# Shaping a nanobody against a bacterial ester cyclase

The nanobody covers a mixed surface on its target, a bacterial ester cyclase. Helices present aromatic, leucine and methionine side chains, while neighboring strands and loops place acidic groups among further nonpolar ones.

Target sequence: MTTNIEENKALVRRFFAAIESGDLSIFDQIVAVDYNDHLPGQSPGRETLKRYFTGLRSAFADLKLPTTAIVAEGDLVAVLNSVRGTHKGDFGTLKATGNQIDAMAFQLYRIANGQLAEHWEVADFMTLMRQLQSTTIQP

Starting nanobody sequence: QLQLVESGGGLVQAGGSLRLSCTASGSLRYMGWFRQGPGKEREFVAVIEKYRGETYYVDSVKGRFTISRDNAKNTLYLQMNSLKSEDTAVYYCAAMVMGALFLRTYWGKGTRVTVSS

Predicted complex (target, then binder):
């Protein structure tokens, strides 16, 4: 294993920590200016990413991203994580429900020049939809 | 920009059926239907996943409504049976991208459904 692999994992851990804290200023150091997110509908760029996480945290102020596993090979880092929070702010067109979310996601990042440069993701959308759409009791 | 166009809305008597369609200019993993009744907030109706066809319905329509999609035609359907006056709403086709850290919804313009007693 090279030190680049461990440094790449550490970079992704710092990225997650910044999102959880809400202090996104570190993105100027660790996210590429032209960051390419392969999720459909995302505009590229570091500033777009800051805006999306600002909005996400306004909906889930207690957001946590516990990591189950993190692995790296070459310039890629893969993360299996949970997304946890309480829906207390507007989330898109969905008014705050007070419901709790806890769902798994899998992230893939490419690191270039010491920065997060590309991203792919699969999330457990059906679990999130069930949790957000409950009108009575949330598990 | 993903475009969604609904059709199939109309006036129907209670107990009747309607089938809504939505054609999309592209394909997303999650597509669904929302509705907005008079004086109400827009509410979720149903969602379907592209690859395995997993579905989820709001309780008030379960057993009466069926969501399906034709991936080759980028077309989403909602079969609505046993319609009730409470189902009166503008129905919106939706395509959704959800990551653990991101939600984006693309909306159609809606199609009106009126259920008369």
């Amino acid at each position: 294993m090279t030190t680049n692999i461990e440094e790449n994992k550490a970079l992704v851990r710092r990225f997650f920590a910044a999102i959880e804290s809400g202090d996104l200023s570190i993105f100027d150091q660790i996210v590429a200016v032209d960051y390419n997110d392969h999720l459909p509908g995302q505009s590229p760029g570091r500033e777009t990413l800051k805006r999306y996480f600002t909005g996400l945290r306004s909906a889930f102020a207690d957001l946590k991203l516990p990591t189950t596993a993190i692995v790296a090979e070459g310039d890629l880092v893969a993360v299996l994580n949970s997304v946890r929070g309480t829906h207390k702010g507007d989330f898109g067109t969905l008014k705050a429900t007070g419901n709790q979310i806890d769902a798994m996601a899998f992230q893939l990042y490419r690191i270039a020049n010491g920065q997060l440069a590309e991203h792919w993701e699969v999330a457990d959308f059906m679990t999130l939809m069930r949790q957000l759409q409950s009108t009575t009791i949330q598990p | 920009q993903l475009q969604l166009v609904e059709s199939g809305g109309g006036l129907v008597q209670a107990g009747g059926s309607l089938r809504l369609s939505c054609t999309a200019s592209g394909s997303l993993r999650y597509m669904g239907w929302f509705r907005q009744g008079p004086g109400k907030e827009r509410e979720f109706v149903a969602v379907i996943e592209k690859y395995r066809g997993e579905t989820y319905y709001v309780d008030s329509v379960k057993g009466r409504f069926t969501i399906s999609r034709d991936n080759a035609k980028n077309t989403l359907y909602l079969q609505m049976n046993s319609l009730k006056s409470e189902d009166t709403a503008v129905y919106y086709c939706a395509a959704m991208v959800m990551g653990a850290l991101f939600l984006r919804t693309y909306w159609g313009k809606g199609t009106r459904v009126t259920v008369s007693s």

All structures and binding effects described here are computed, and none has been measured. Residues are numbered sequentially along each chain, without an antibody numbering scheme. Mutations are always in the binder, and each variant is made from and compared with the baseline, the best design so far.

## 1. Gly99His, Leu101Gly and Phe102Tyr

With Gly99His, Leu101Gly and Phe102Tyr, the modelled interaction gets weaker. His99 reaches target Leu39 and Tyr52, but position 101 gives up its hydrophobic packing against target Phe53, Leu56 and Leu65. Position 102 keeps target Tyr52 while losing Leu39 and Gln42, and the binder shifts. No single mutation can be blamed, and the set is dropped.

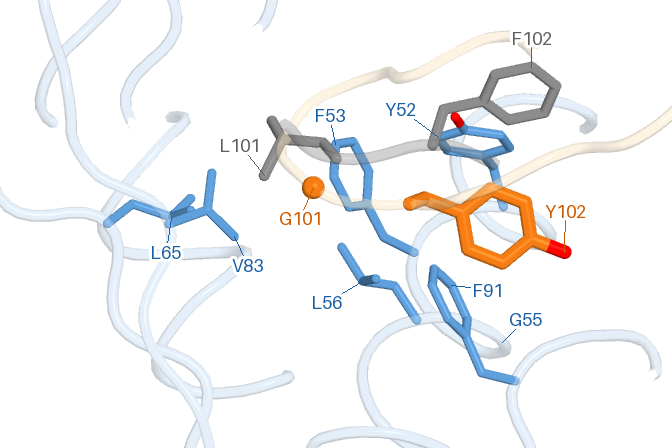
Phe102Tyr and Leu101Gly near target Tyr52, Phe53 and Leu56, with old side chains gray, new ones orange and target residues blue. The close-ups each come from a single predicted structure, whose polar contacts are dashed; the text follows the consensus of the predictions, so the two can differ.

## 2. Met96Phe

Met96Phe leaves computed binding about the same. The ring retains target Phe125 and adds Met129, but the binder moves, and its other residues lose contacts with target Leu39, Phe91 and Leu128. Gains and losses may cancel, and the baseline stands.

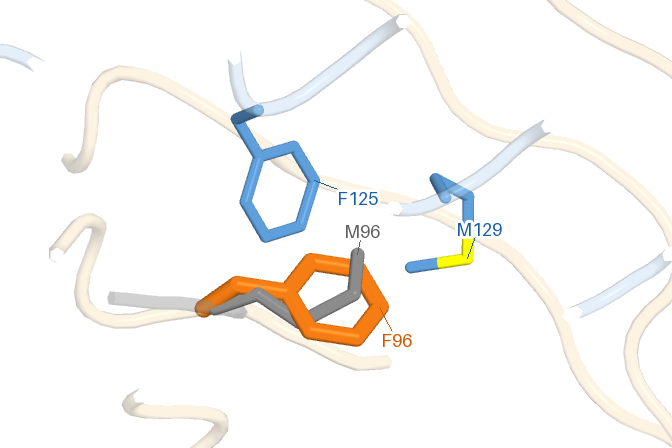
Met96Phe beside target Phe125 and Met129.

## 3. Val47Ile

Val47Ile is expected to leave affinity essentially unchanged. The extra carbon extends the contact from target Phe125 and Met126 to Met129. There seems to be room for it but little benefit, so valine stays.

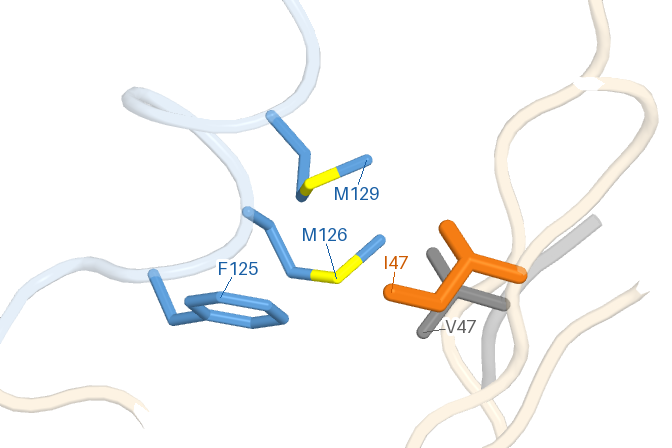
Val47Ile with target Phe125, Met126 and Met129.

## 4. Tyr30Ile, Met96Arg and Val97Ile

The variant combining Tyr30Ile, Met96Arg and Val97Ile is expected to be a far weaker binder. In the baseline, Tyr30 and Met96 both lie against target Phe125, and Val97 meets target Leu39 and Pro40. Removing a ring and adding a charge could disrupt this nonpolar packing, but the variant cannot be placed reliably and is discarded.

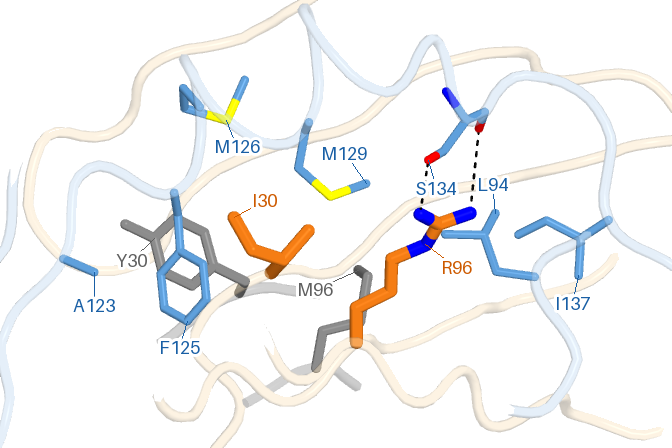
Tyr30Ile and Met96Arg with target Phe125, Met126 and Met129.

## 5. Tyr56Asp

Computed binding goes down with Tyr56Asp. Tyrosine rests against target Arg130 and Gln133, whereas aspartate forms a salt bridge with Arg130 as the binder shifts. Charged groups must shed water to pair, so the bridge may not repay the lost ring packing. Tyrosine remains.

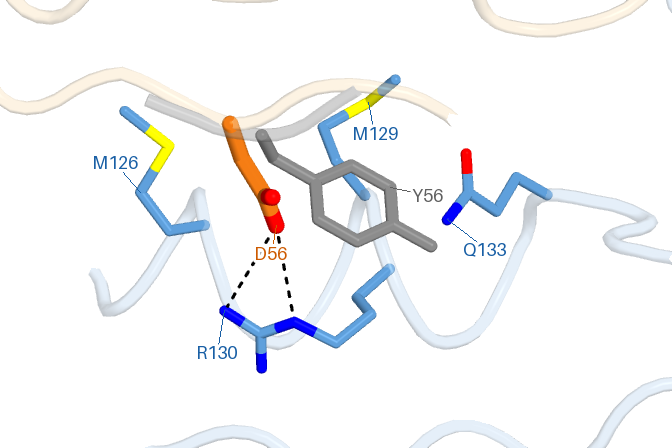
Tyr56Asp near target Arg130 and Gln133.

## 6. Glu49Asp, Met98Tyr and Gly99His

Together, Glu49Asp, Met98Tyr and Gly99His are expected to enhance affinity. Asp49 settles against target Met126, which glutamate only grazes. Tyr98 keeps methionine's partners, target Phe125 and Leu128, and adds Phe91 and Ala123. Where glycine makes scant contact, His99 hydrogen-bonds to target Asp37 and lies against Leu39 and Glu121. Fuller packing and the polar bond are plausible causes, though their shares are unknown. All three mutations enter the baseline.

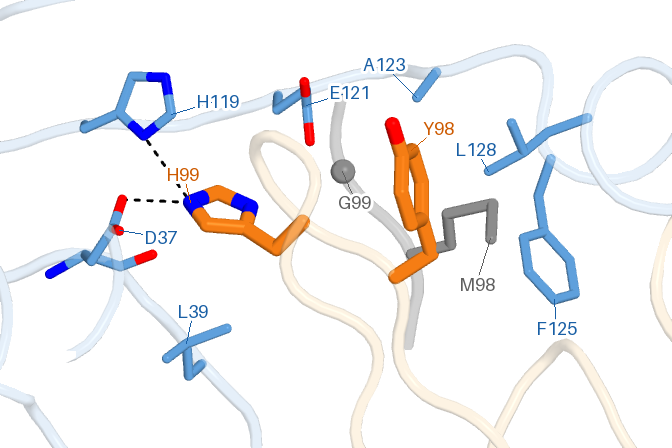
Met98Tyr and Gly99His among target Asp37, Leu39, Glu121, Phe125 and Leu128.

## 7. Met96Phe and Ala100Ser

Pairing Met96Phe with Ala100Ser makes the modelled interaction stronger. Phe96 again adds target Met129. Ser100 preserves alanine's backbone hydrogen bond to target Glu121 and also touches Phe53, while binder Phe34 and Leu103 gain target Leu94. Met96Phe is neutral in variant 2, but on a different baseline, so serine cannot take sole credit. Both are carried forward.

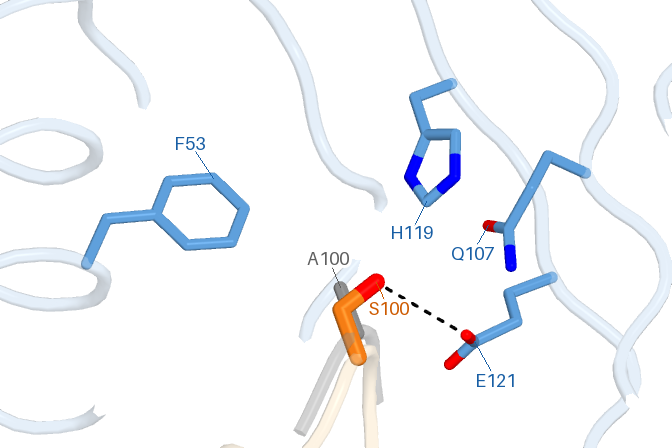
Ala100Ser near target Phe53, His119 and Glu121.

## 8. Leu101Gly

With Leu101Gly alone, computed binding goes up. Leucine's packing against target Leu56 and Val83 gives way to glancing contacts. Binder Val97 gains target Pro40, but His99 loses its bond to target Asp37. These contacts do not readily explain the gain, though glycine's backbone freedom may ease the loop's fit. The mutation is kept, showing that one member of an unfavorable set, as in variant 1, can help in another setting.

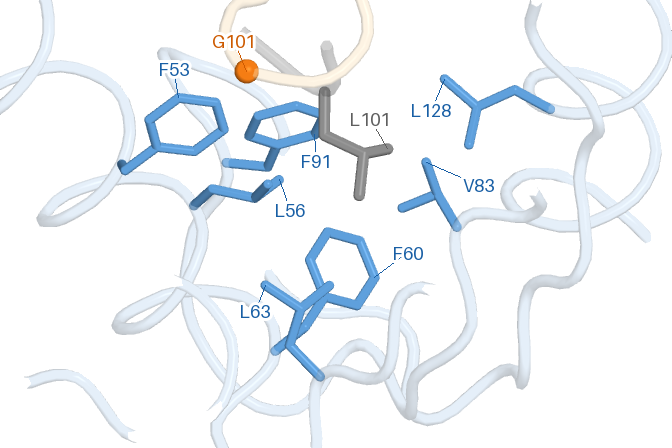
Leu101Gly with target Phe53, Leu56 and Val83.

## 9. Val47Arg and Ser100His

Val47Arg with Ser100His is expected to reduce affinity sharply. In the baseline, Val47 sits against target Met126 and Met129, and Ser100 hydrogen-bonds to target Glu121. A charge beside the methionines or crowding near the glutamate could be responsible, but there is no dependable structure to inspect. Neither mutation is retained.

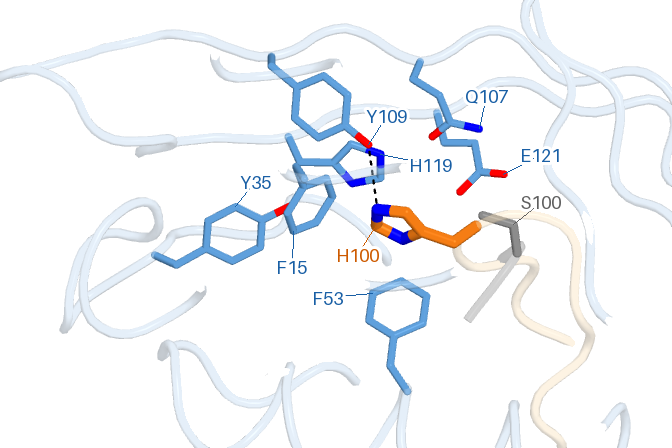
Ser100His with target Phe53, His119 and Glu121.

## 10. Thr105Ala

Thr105Ala makes the modelled interaction much weaker. Threonine only brushes target Thr93, and alanine has no lasting partner. Yet the binder shifts: despite new hydrogen bonds elsewhere, its Tyr98 loses target Phe91 and Leu128, and its Phe34 loses target Leu94. Threonine, which stays, may therefore support the shape of the binding loop.

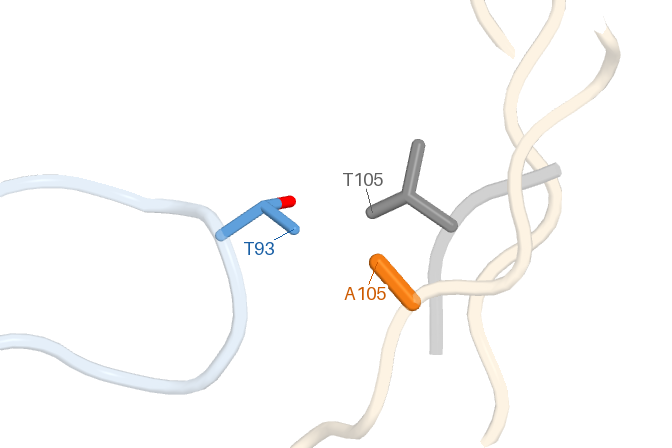
Thr105Ala beside target Thr93.

## 11. Phe96Tyr, Tyr98Lys and Ser100Leu

After Phe96Tyr, Tyr98Lys and Ser100Leu, computed binding goes down steeply. Position 96 keeps its partners in a shifted complex. Lys98 forms a salt bridge with target Glu121 but retains only Phe125 of the residues tyrosine covers, and Leu100 lacks serine's hydrogen bonds to that glutamate. The ion pair probably cannot offset these losses, and the baseline is unchanged.

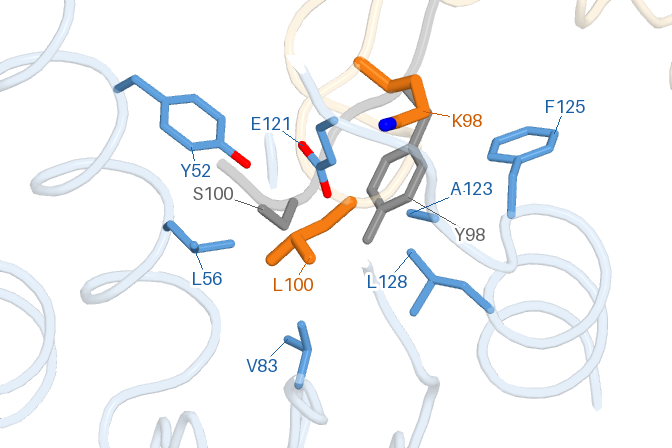
Tyr98Lys and Ser100Leu near target Val83, Glu121 and Phe125.

## 12. Phe102Thr

The Phe102Thr variant is expected to be a stronger binder. Threonine contacts target Tyr52, as the larger ring does. Nearby, binder His99 and Ser100 both gain hydrogen bonds to target Asp37, although serine keeps only its backbone bond to target Glu121. Binder Leu103 also regains target Phe125. The smaller residue may let its neighbors settle more favorably, and it joins the baseline.

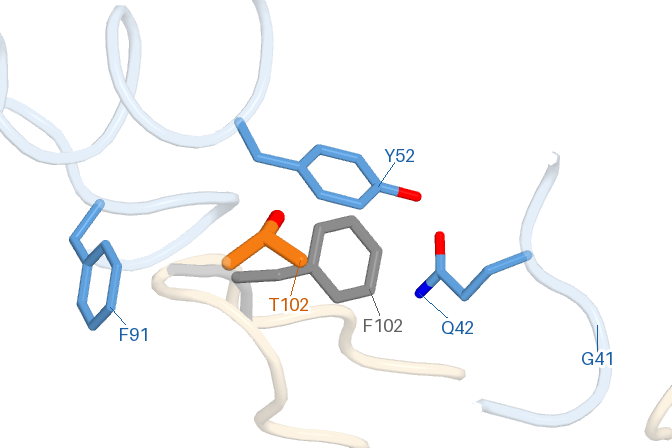
Phe102Thr with target Gln42, Tyr52 and Phe91.

## 13. Tyr30Arg, Glu54Asp and Gly101Ser

Tyr30Arg, Glu54Asp and Gly101Ser together are expected to reduce affinity greatly. Position 30 keeps target Phe125 but loses Met126, position 54 still meets target Met126, and Ser101 leans on target Leu56. Other binder residues lose contacts with target Phe91, Leu94 and Phe125. Thinner hydrophobic packing is a likely cause, though it cannot be traced to one mutation. All are dropped.

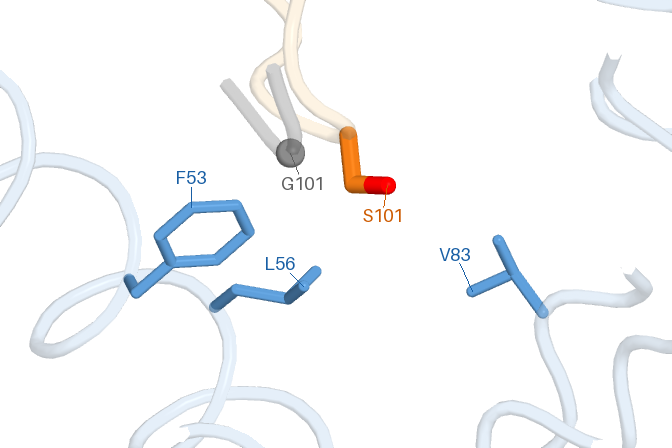
Gly101Ser near target Phe53, Leu56 and Val83.

## 14. Ser100Arg, Leu103Tyr and Arg104Asn

With Ser100Arg, Leu103Tyr and Arg104Asn, the modelled interaction gets far weaker. Arg100 replaces serine's hydrogen bonds with salt bridges to target Asp37 and Glu121. Position 103 leaves target Phe91 and Leu94 for Met129, Leu132 and Gln133, and position 104 loses its hydrogen bond to target Tyr52. The binder shifts, and its Phe34 and Tyr98 also lose hold of the target's Phe91–Leu94 loop. The new contacts apparently fail to compensate, so the baseline holds.

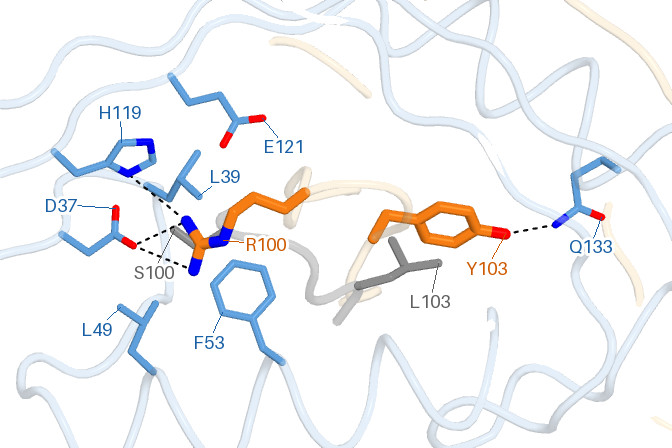
Ser100Arg and Leu103Tyr with target Asp37, His119, Glu121 and Gln133.

## 15. His99Asn

His99Asn is expected to give a weaker binder. Like histidine, asparagine hydrogen-bonds to target Asp37 and touches Leu39 and Glu121. However, binder Ser100 changes hydrogen-bond partners, and binder Val47 and Phe96 lose target Met129. Histidine is retained, and its ring may help to position the wider interface.

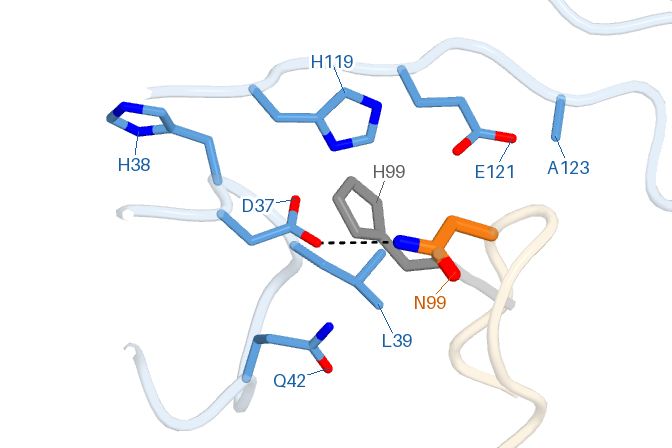
His99Asn among target Asp37, Leu39 and Glu121.

## 16. Val47Tyr

Val47Tyr sends computed binding far down. Tyrosine keeps target Met126 and Met129 and adds Gln133, while binder Phe34 loses target Leu94. The contacts alone hardly explain so large a drop. Since isoleucine is tolerated in variant 3, the rigid ring may simply be too bulky. Valine stays.

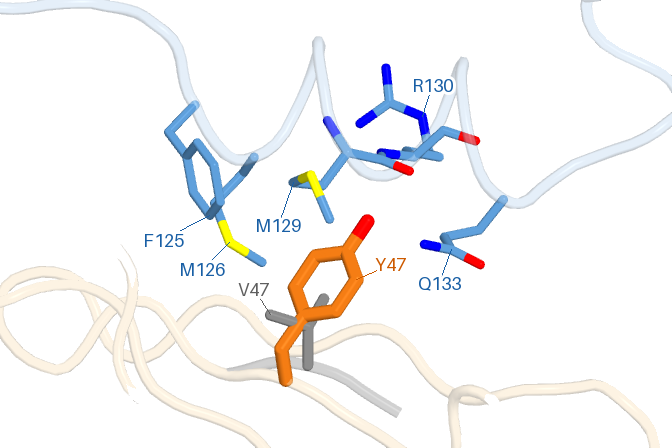
Val47Tyr beside target Met126, Met129 and Gln133.

## What the target wants from a binder

The best design is variant 12, which carries Glu49Asp, Met96Phe, Met98Tyr, Gly99His, Ala100Ser, Leu101Gly and Phe102Thr. It is expected to be a far stronger binder than the starting nanobody, and its interface is predicted with confidence.

Final sequence: QLQLVESGGGLVQAGGSLRLSCTASGSLRYMGWFRQGPGKEREFVAVIDKYRGETYYVDSVKGRFTISRDNAKNTLYLQMNSLKSEDTAVYYCAAFVYHSGTLRTYWGKGTRVTVSS

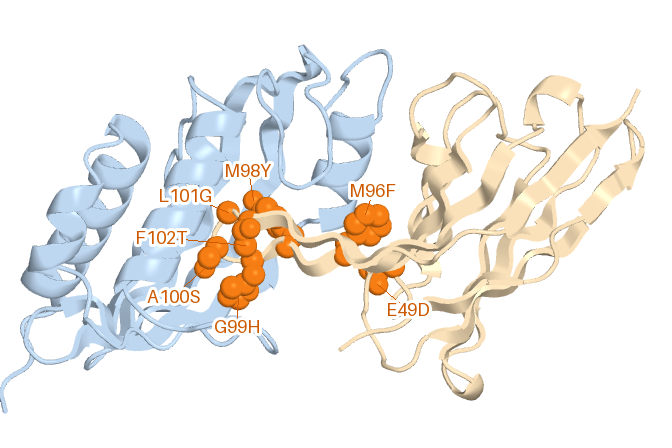
The final complex, with the target pale blue, the binder pale orange and side chains that differ from the start as orange spheres.

The predictions favor broad nonpolar coverage of target Phe125, Met126 and Met129 and of the loop bearing Phe91 and Leu94. The binder supplies it through aromatic rings at positions 30, 34, 96 and 98, a compact aliphatic side chain at 47 and leucine at 103. At binder position 56, tyrosine is preferred to aspartate against target Arg130.

Around target Asp37 and Glu121, the predictions favor histidine at binder position 99 and a small residue such as serine at 100, which keeps the backbone hydrogen bond. Glycine at 101 and threonines at 102 and 105 suit the rest of the loop, where Arg104 bonds to target Tyr52.

The predictions argue against tyrosine at 47, alanine at 105 and trading ring packing for a salt bridge. Bulky residues at 100 and arginine facing the nonpolar patch also look unfavorable, although these appear only alongside other mutations.